A loop tyrosine, lying beside a patch of largely hydrophobic strands, was the most distinctive residue of the site on this target, a ricin B lectin domain-containing protein from Hydnomerulius pinastri MD-312.

Target sequence: MSVTIPTGTYLIKNANDGSYMTVANTGGAGIAVTLDYGTNTSGEIWNVTPTANGGYTIQNYGNGYFLTPSGTGVTTEDANHTWLIPTNSQIVYTFSIQDASSVANGLGMDSQTTGTPVLYEALSNNDNRQCWYFLAKEPVGA

The starting design was a 78-residue minibinder with this sequence: SIDDYSDEELVAIIRAIMEAQGFTIGGPPPDTPVRIPLDPDDDDVALLVPADSFASAETEEEYLRTLEPVMRQVRALR

Here is the predicted structure of the unmutated complex.
Amino acid sequence: MSVTIPTGTYLIKNANDGSYMTVANTGGAGIAVTLDYGTNTSGEIWNVTPTANGGYTIQNYGNGYFLTPSGTGVTTEDANHTWLIPTNSQIVYTFSIQDASSVANGLGMDSQTTGTPVLYEALSNNDNRQCWYFLAKEPVGA
Amino acid sequence: SIDDYSDEELVAIIRAIMEAQGFTIGGPPPDTPVRIPLDPDDDDVALLVPADSFASAETEEEYLRTLEPVMRQVRALR
């Protein structure tokens, strides 16, 4: 059963090691998305907005660009990209992040620790590296 | 802080939060995830708990069993 994620701002935390999706440099399009331990920066915060047909856009709060597949990783780009965010039963209260344009593929962490790129890879329902918490985050100064 | 609360107190707080967001024993689950603050005294960051995690709880005892894993996960994420 799919569950709707409300429009809002989120930290996206990998359940495997507790690291967060982030963009270290908030300038320009084309910046690689990596995993890092919480740095309390706007580059760790993501606007998640439902689209038609149960998908979502995921937009970096810090740089305003959209999470998008790029080779074996992901970048933030001008054009939006649609993701599916279904529940993932491998780890309670987590979600997969699945490419709505290529449903066999999704996002996971590398087997290495922090500072590594987020991987765009074949989706697996039994892989902790592909389980993500969406933690609702209130940005300061609204 | 979460460390100021017993397990029973935290379960009671989470229960109140779920009921405020539309959960009822024996009722349909809400169609949006429940937002559970990681710190009951500070709603800066909240865990999204998918509604299907609550399985159709029909009794008080079943309902309390669904809340214990949520409480444990809230503690683990802090």

All structures and effects on binding were computed, and none was measured. In the starting model, the binder's second strand paired with the target backbone at A136, while that strand, the following loop and the second helix surrounded the tyrosine, Y93. Each round altered the incumbent, the best design up to that point, and was compared with it. Changes always refer to binder positions.

## Round 1

Changing L to K at position 48 and L to E at position 77 was strongly disfavored by the calculation. From the second strand, L48 had packed against target I5, Y10 and F134, while helical L77 had rested on target K13 and Y133. The variant could not be placed reliably on the target. Putting charges against these largely nonpolar surfaces was probably costly, even with K13 available as a partner for glutamate.

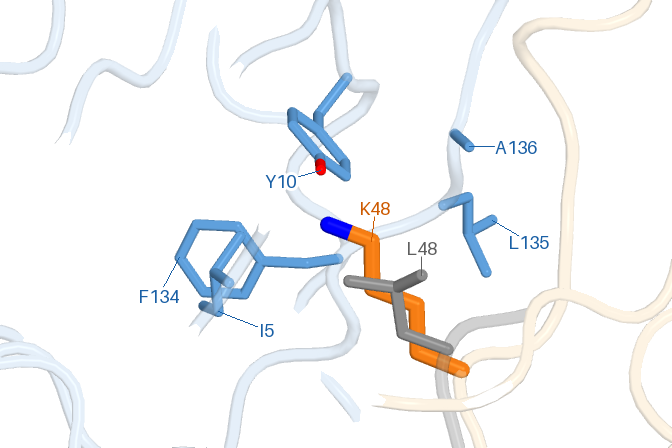
L to K at position 48, overlaid on the earlier pose near target I5, Y10 and F134, with the old side chain gray, the new one orange and target residues blue. Only one of the repeated predictions is pictured each time, with dashes for its possible hydrogen bonds; a bond that most other predictions lack is treated as absent in the text.

## Round 2

With D to W at position 44 and L to D at position 47, the binder was predicted to bind far more weakly. Loop residue D44 had formed a salt bridge with target K137, and L47 had lain against target Y93, Y133 and L135. No dependable bound arrangement emerged. Either removing the ion pair or introducing a carboxylate among hydrophobic side chains could have been responsible.

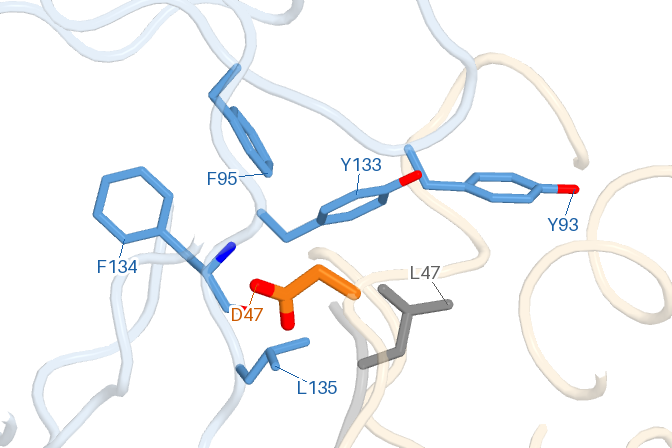
L to D at position 47, overlaid on the earlier pose near target Y93, Y133 and L135.

## Round 3

The calculation favored D to E at position 43 together with A to S at position 46, and this variant became the incumbent. Loop position 43 only grazed target E138 with either acid. On the strand, S46 kept the backbone hydrogen bond that alanine had made with target A136. These unchanged contacts did not explain the gain.

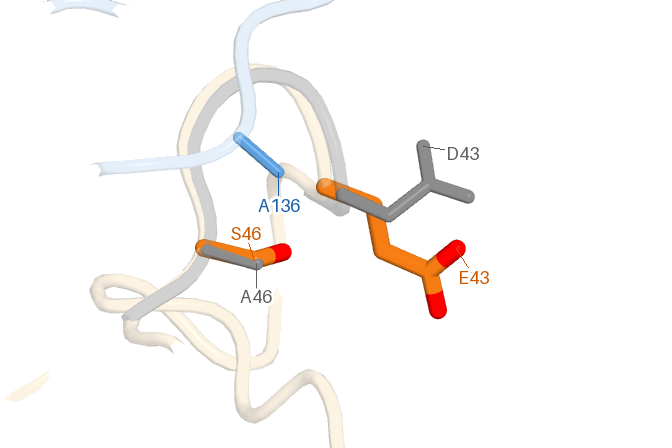
A to S at position 46 and D to E at position 43, with target A136.

## Round 4

A variant with T to Q at position 32 and Q to T at position 73 was predicted to bind more tightly, and both changes were carried forward. The faint contact of loop position 32 moved from target T4 to P6. In the helix, T73 still packed against target Y93 and Y133 but lacked the glutamine's hydrogen bond to Y133, which was therefore apparently dispensable. Binder R35 and P50 also lost contact with target A136 and V3, respectively, leaving the source of the improvement unclear.

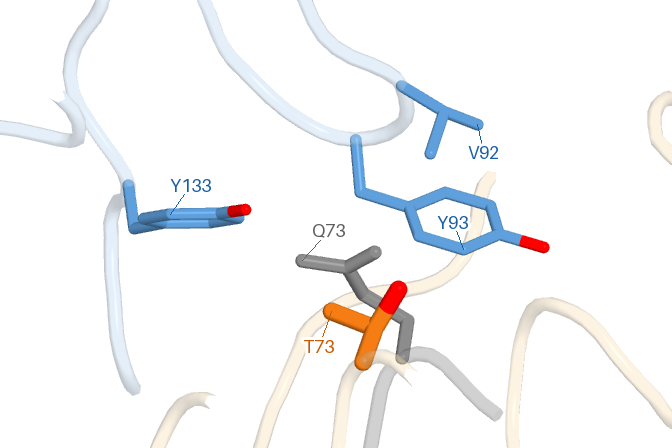
Q to T at position 73, with target V92, Y93 and Y133.

## Round 5

Far weaker binding was predicted for P to E at position 33 combined with V to P at position 70. In the starting model, P33 had packed against target T4 and P6, and V70 against target Y93. The variant's placement was uncertain. Glutamate replaced a rigid, nonpolar loop residue, and proline, which lacks a backbone NH, may have distorted the helix.

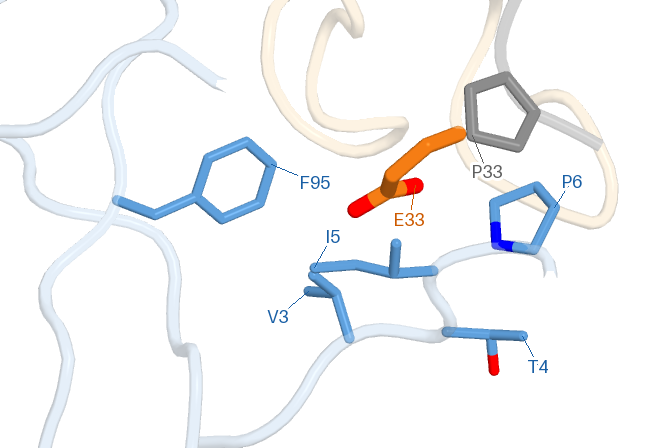
P to E at position 33, with target V3, T4, I5 and P6.

## Round 6

Together, L to N at position 38, P to Y at position 69 and L to N at position 77 were heavily disfavored by the calculation. Positions 38 and 69 remained marginal to the interface. N77 kept the packing against target K13 and Y133 and added a hydrogen bond to K13, while binder L48 gained a backbone hydrogen bond to target F134. However, binder D44 no longer packed against target K137, nor binder L47 against Y93. The new bonds may have been poor compensation for these losses and the removal of leucine side chains.

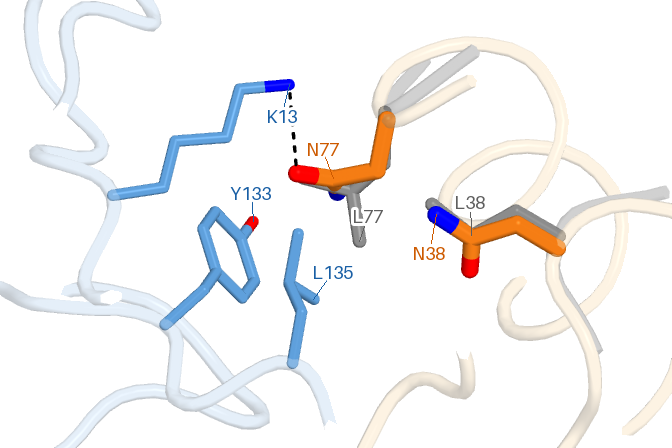
L to N at positions 77 and 38, with target K13, Y133 and L135.

## Round 7

Predicted binding was essentially unchanged by E to P at position 43 and D to W at position 52, so the incumbent stayed. Position 43 still only brushed target E138. Loop residue D52 had lacked a steady partner, whereas W52 reached target M1 and V3. This added packing at the target's N terminus brought no net benefit in this combination.

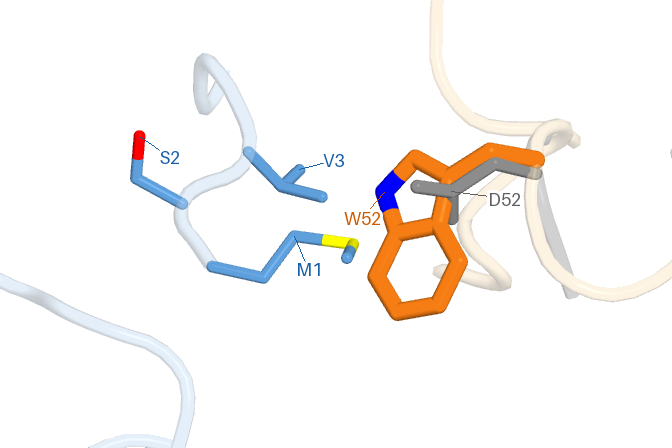
D to W at position 52, with target M1, S2 and V3.

## Round 8

The variant carrying V to E at position 45, P to R at position 69 and T to A at position 73 was predicted to bind more weakly. Strand residue V45 had packed against target L11, L135 and K137; glutamate kept L11 and formed a salt bridge with K137 but lost L135. R69 reached target V92, while A73 retained Y93 but no longer touched Y133. The loss of nonpolar packing plausibly outweighed the new ion pair.

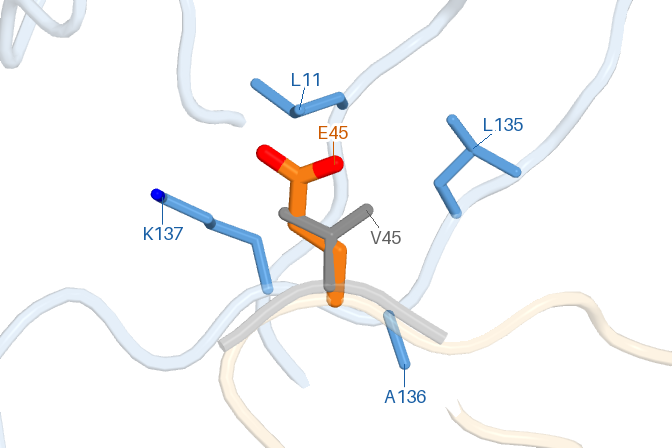
V to E at position 45, with target L11, L135 and K137.

## Round 9

The calculation was about neutral toward F to A at position 23 paired with E to P at position 43, and neither was adopted. Loop position 23 had no steady target contact before or after, and position 43 stayed peripheral. Binder P50 regained target V3 while binder L48 lost target I5, an exchange consistent with little overall effect.

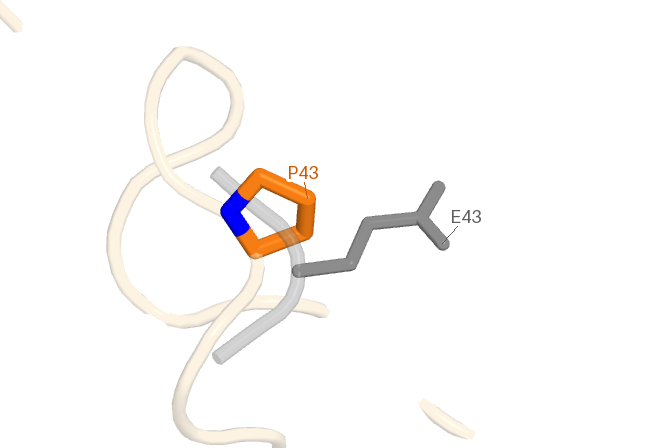
E to P at position 43, with no target residue close enough to be drawn.

## Round 10

Tighter binding was predicted for F to A at position 23, D to W at position 52 and F to Y at position 54, which together gave the new incumbent. Neither position 23 nor 54 engaged the target steadily. W52 now packed against target Y93 as well as M1 and V3, and binder S53 gained a hydrogen bond to Y93. Binder Q32 and P50 picked up target P6 and V3, while binder L47, L48 and V49 lost Y133, I5 and Y93, respectively. The loop's closer fit around Y93 may have helped, but tryptophan had brought no gain in round 7, so the credit belonged to the combination.

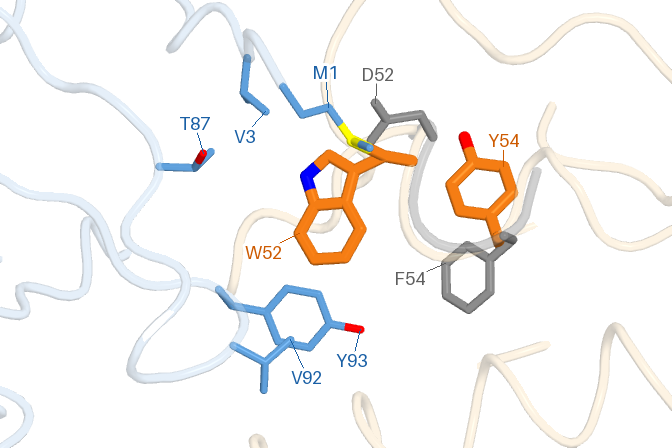
D to W at position 52 and F to Y at position 54, with target M1, V3 and Y93.

## Round 11

Introducing E to P at position 43, W to D at position 52 and T to V at position 66 was disfavored by the calculation. Positions 43 and 66 had only glancing contacts throughout. D52 merely skimmed target M1 and S2, giving up the tryptophan's packing, and binder S53 lost its hydrogen bond and packing with target Y93. This suggested that the large aromatic side chain supported the loop's fit in this background.

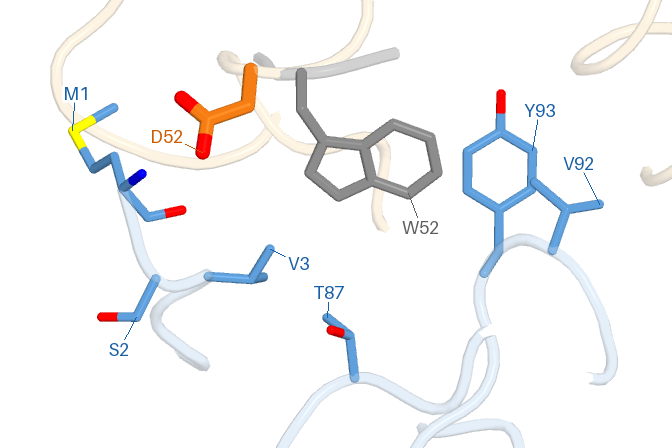
W to D at position 52, with target M1, S2, V3 and Y93.

## Round 12

With E to I at position 43 and P to G at position 50, predicted binding became much weaker. Position 43 had been peripheral, but P50, just past the second strand, had packed against target V3 and Y93. No reliable complex was obtained. Glycine removed both the ring's nonpolar surface and its backbone restraint, making it the likelier cause.

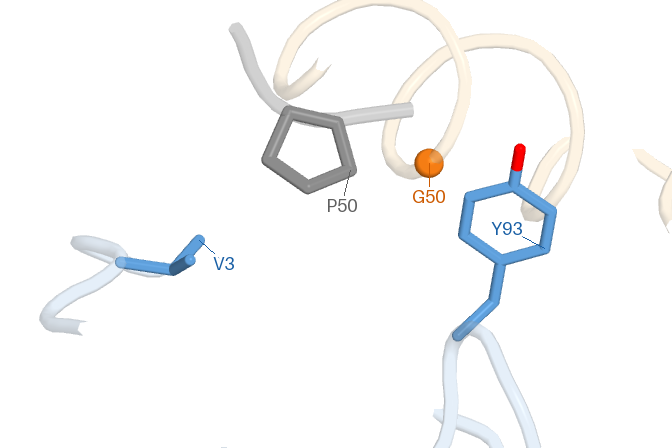
P to G at position 50, overlaid on the earlier pose near target V3 and Y93.

## Round 13

The calculation strongly disfavored D to E at position 44, P to D at position 50 and S to N at position 53. The original residues had supplied, in order, the salt bridge to target K137, packing on V3 and Y93, and a hydrogen bond to Y93. The variant had no well-defined position on the target. Aspartate at the nonpolar site of P50 was a plausible liability, although the effects could not be separated.

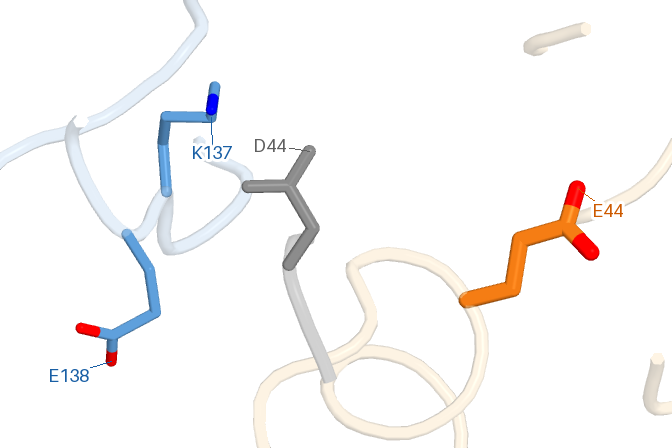
D to E at position 44, overlaid on the earlier pose near target K137 and E138.

## Round 14

Changing S to T at position 46, P to R at position 50 and V to K at position 70 gave a design predicted to bind far more weakly. S46 had paired with target A136 through its backbone, which threonine could in principle also do. P50 and V70 had both flanked target Y93, where long, charged side chains probably fitted poorly. The bound geometry was too uncertain to assign new contacts.

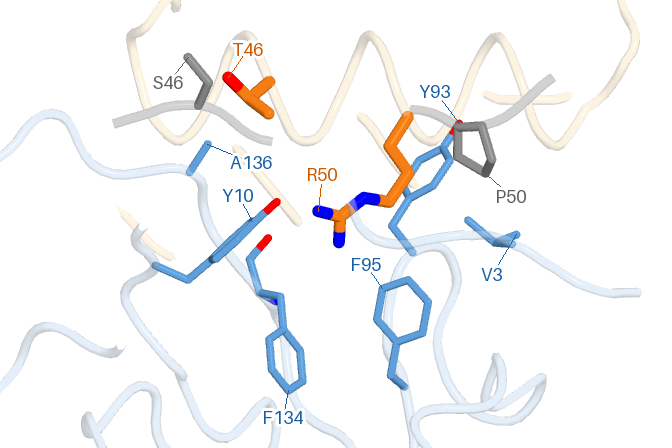
P to R at position 50 and S to T at position 46, overlaid on the earlier pose near target V3, Y93 and A136.

## Round 15

The pair L to W at position 47 and S to W at position 53 was disfavored by a wide margin in the calculation. Both tryptophans packed against target Y93, and W47 also reached L135, but the serine's hydrogen bond disappeared. Binder D44 lost its backbone hydrogen bond to target E138, and binder Q32 and L48 lost target P6 and Y10. The extra bulk may have pushed the binder out of its close fit.

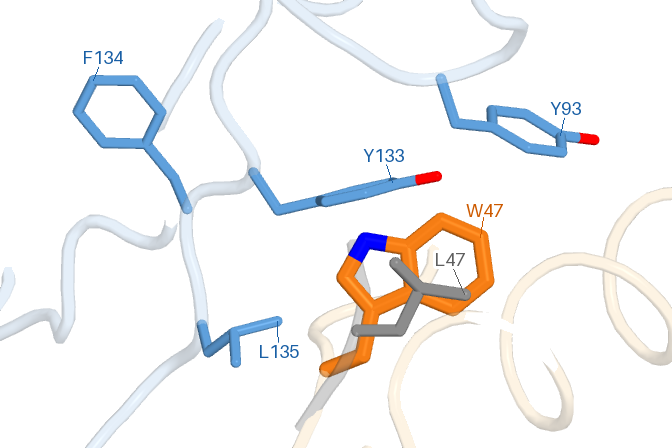
L to W at position 47, with target Y93, Y133 and L135.

## Round 16

Weaker binding was predicted for R to L at position 35, L to M at position 38 and D to E at position 44. L35, in the first strand, still packed against target A136, and position 38 remained marginal. E44 preserved the salt bridge to target K137 but lost the packing there and the backbone hydrogen bond to E138. Binder V45 also lost target L11, and binder L47 shifted from Y93 to Y133 and L135. The longer acid may have displaced this end of the strand.

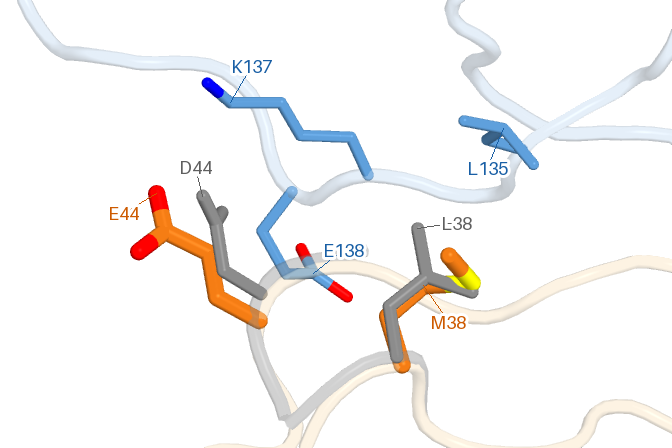
D to E at position 44 and L to M at position 38, with target L135, K137 and E138.

## Round 17

A design with L to M at position 48 and S to G at position 53 was predicted to bind much more weakly. M48 kept the leucine's contact with target Y10 and added P6, whereas G53 lost both the hydrogen bond and the packing with target Y93. The missing serine was the more evident explanation, though a cost from the flexible methionine could not be excluded.

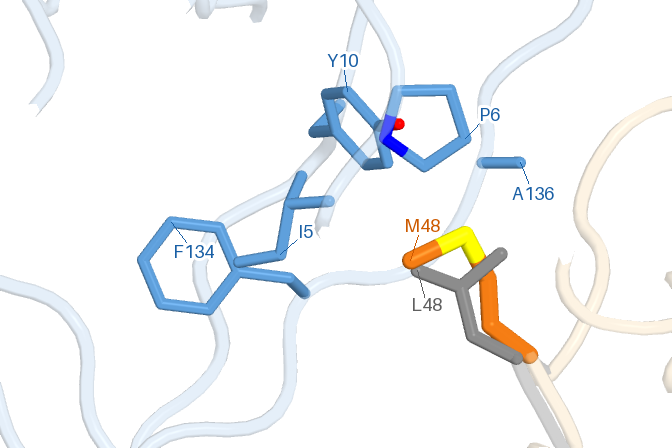
L to M at position 48, with target I5, P6, Y10 and F134.

## The final design and the target's preferences

The best design overall came from round 10 and also carried the changes of rounds 3 and 4. It was predicted to bind far more tightly than the start, with a confidently modelled interface.

Final sequence: SIDDYSDEELVAIIRAIMEAQGATIGGPPPDQPVRIPLDPDDEDVSLLVPAWSYASAETEEEYLRTLEPVMRTVRALR

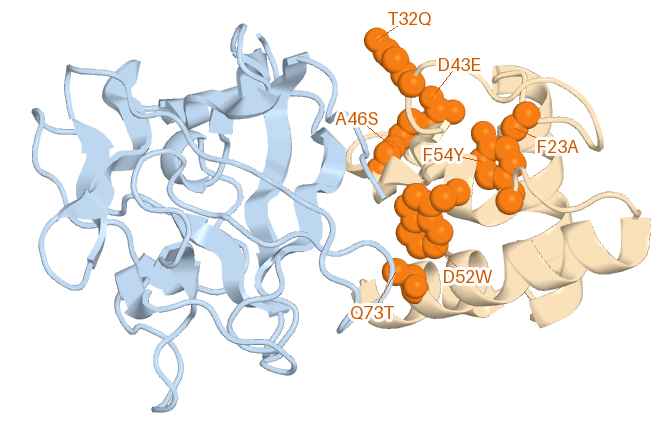
The final complex, with the target pale blue, the binder pale orange and side chains differing from the start as orange spheres.

The predictions favored enclosing target Y93 with nonpolar binder residues L47, P50, W52 and V70, a compact T73, and a small hydrogen-bonding S53. They also favored a strand paired with target A136 through S46, flanked by aliphatic V45 against target L11 and L135 and by L48 against Y10. At the edges, the preferred binder residues were the short acid D44 at target K137, P33 at target P6, and L77 against target K13 and Y133.

Because changes were always combined, these preferences were inferred from the overall pattern. The predictions argued against charges at the nonpolar positions, replacing P50 or S53, lengthening D44, and placing tryptophans at both positions 47 and 53. New hydrogen bonds or salt bridges did not make up for lost packing in the variants modelled.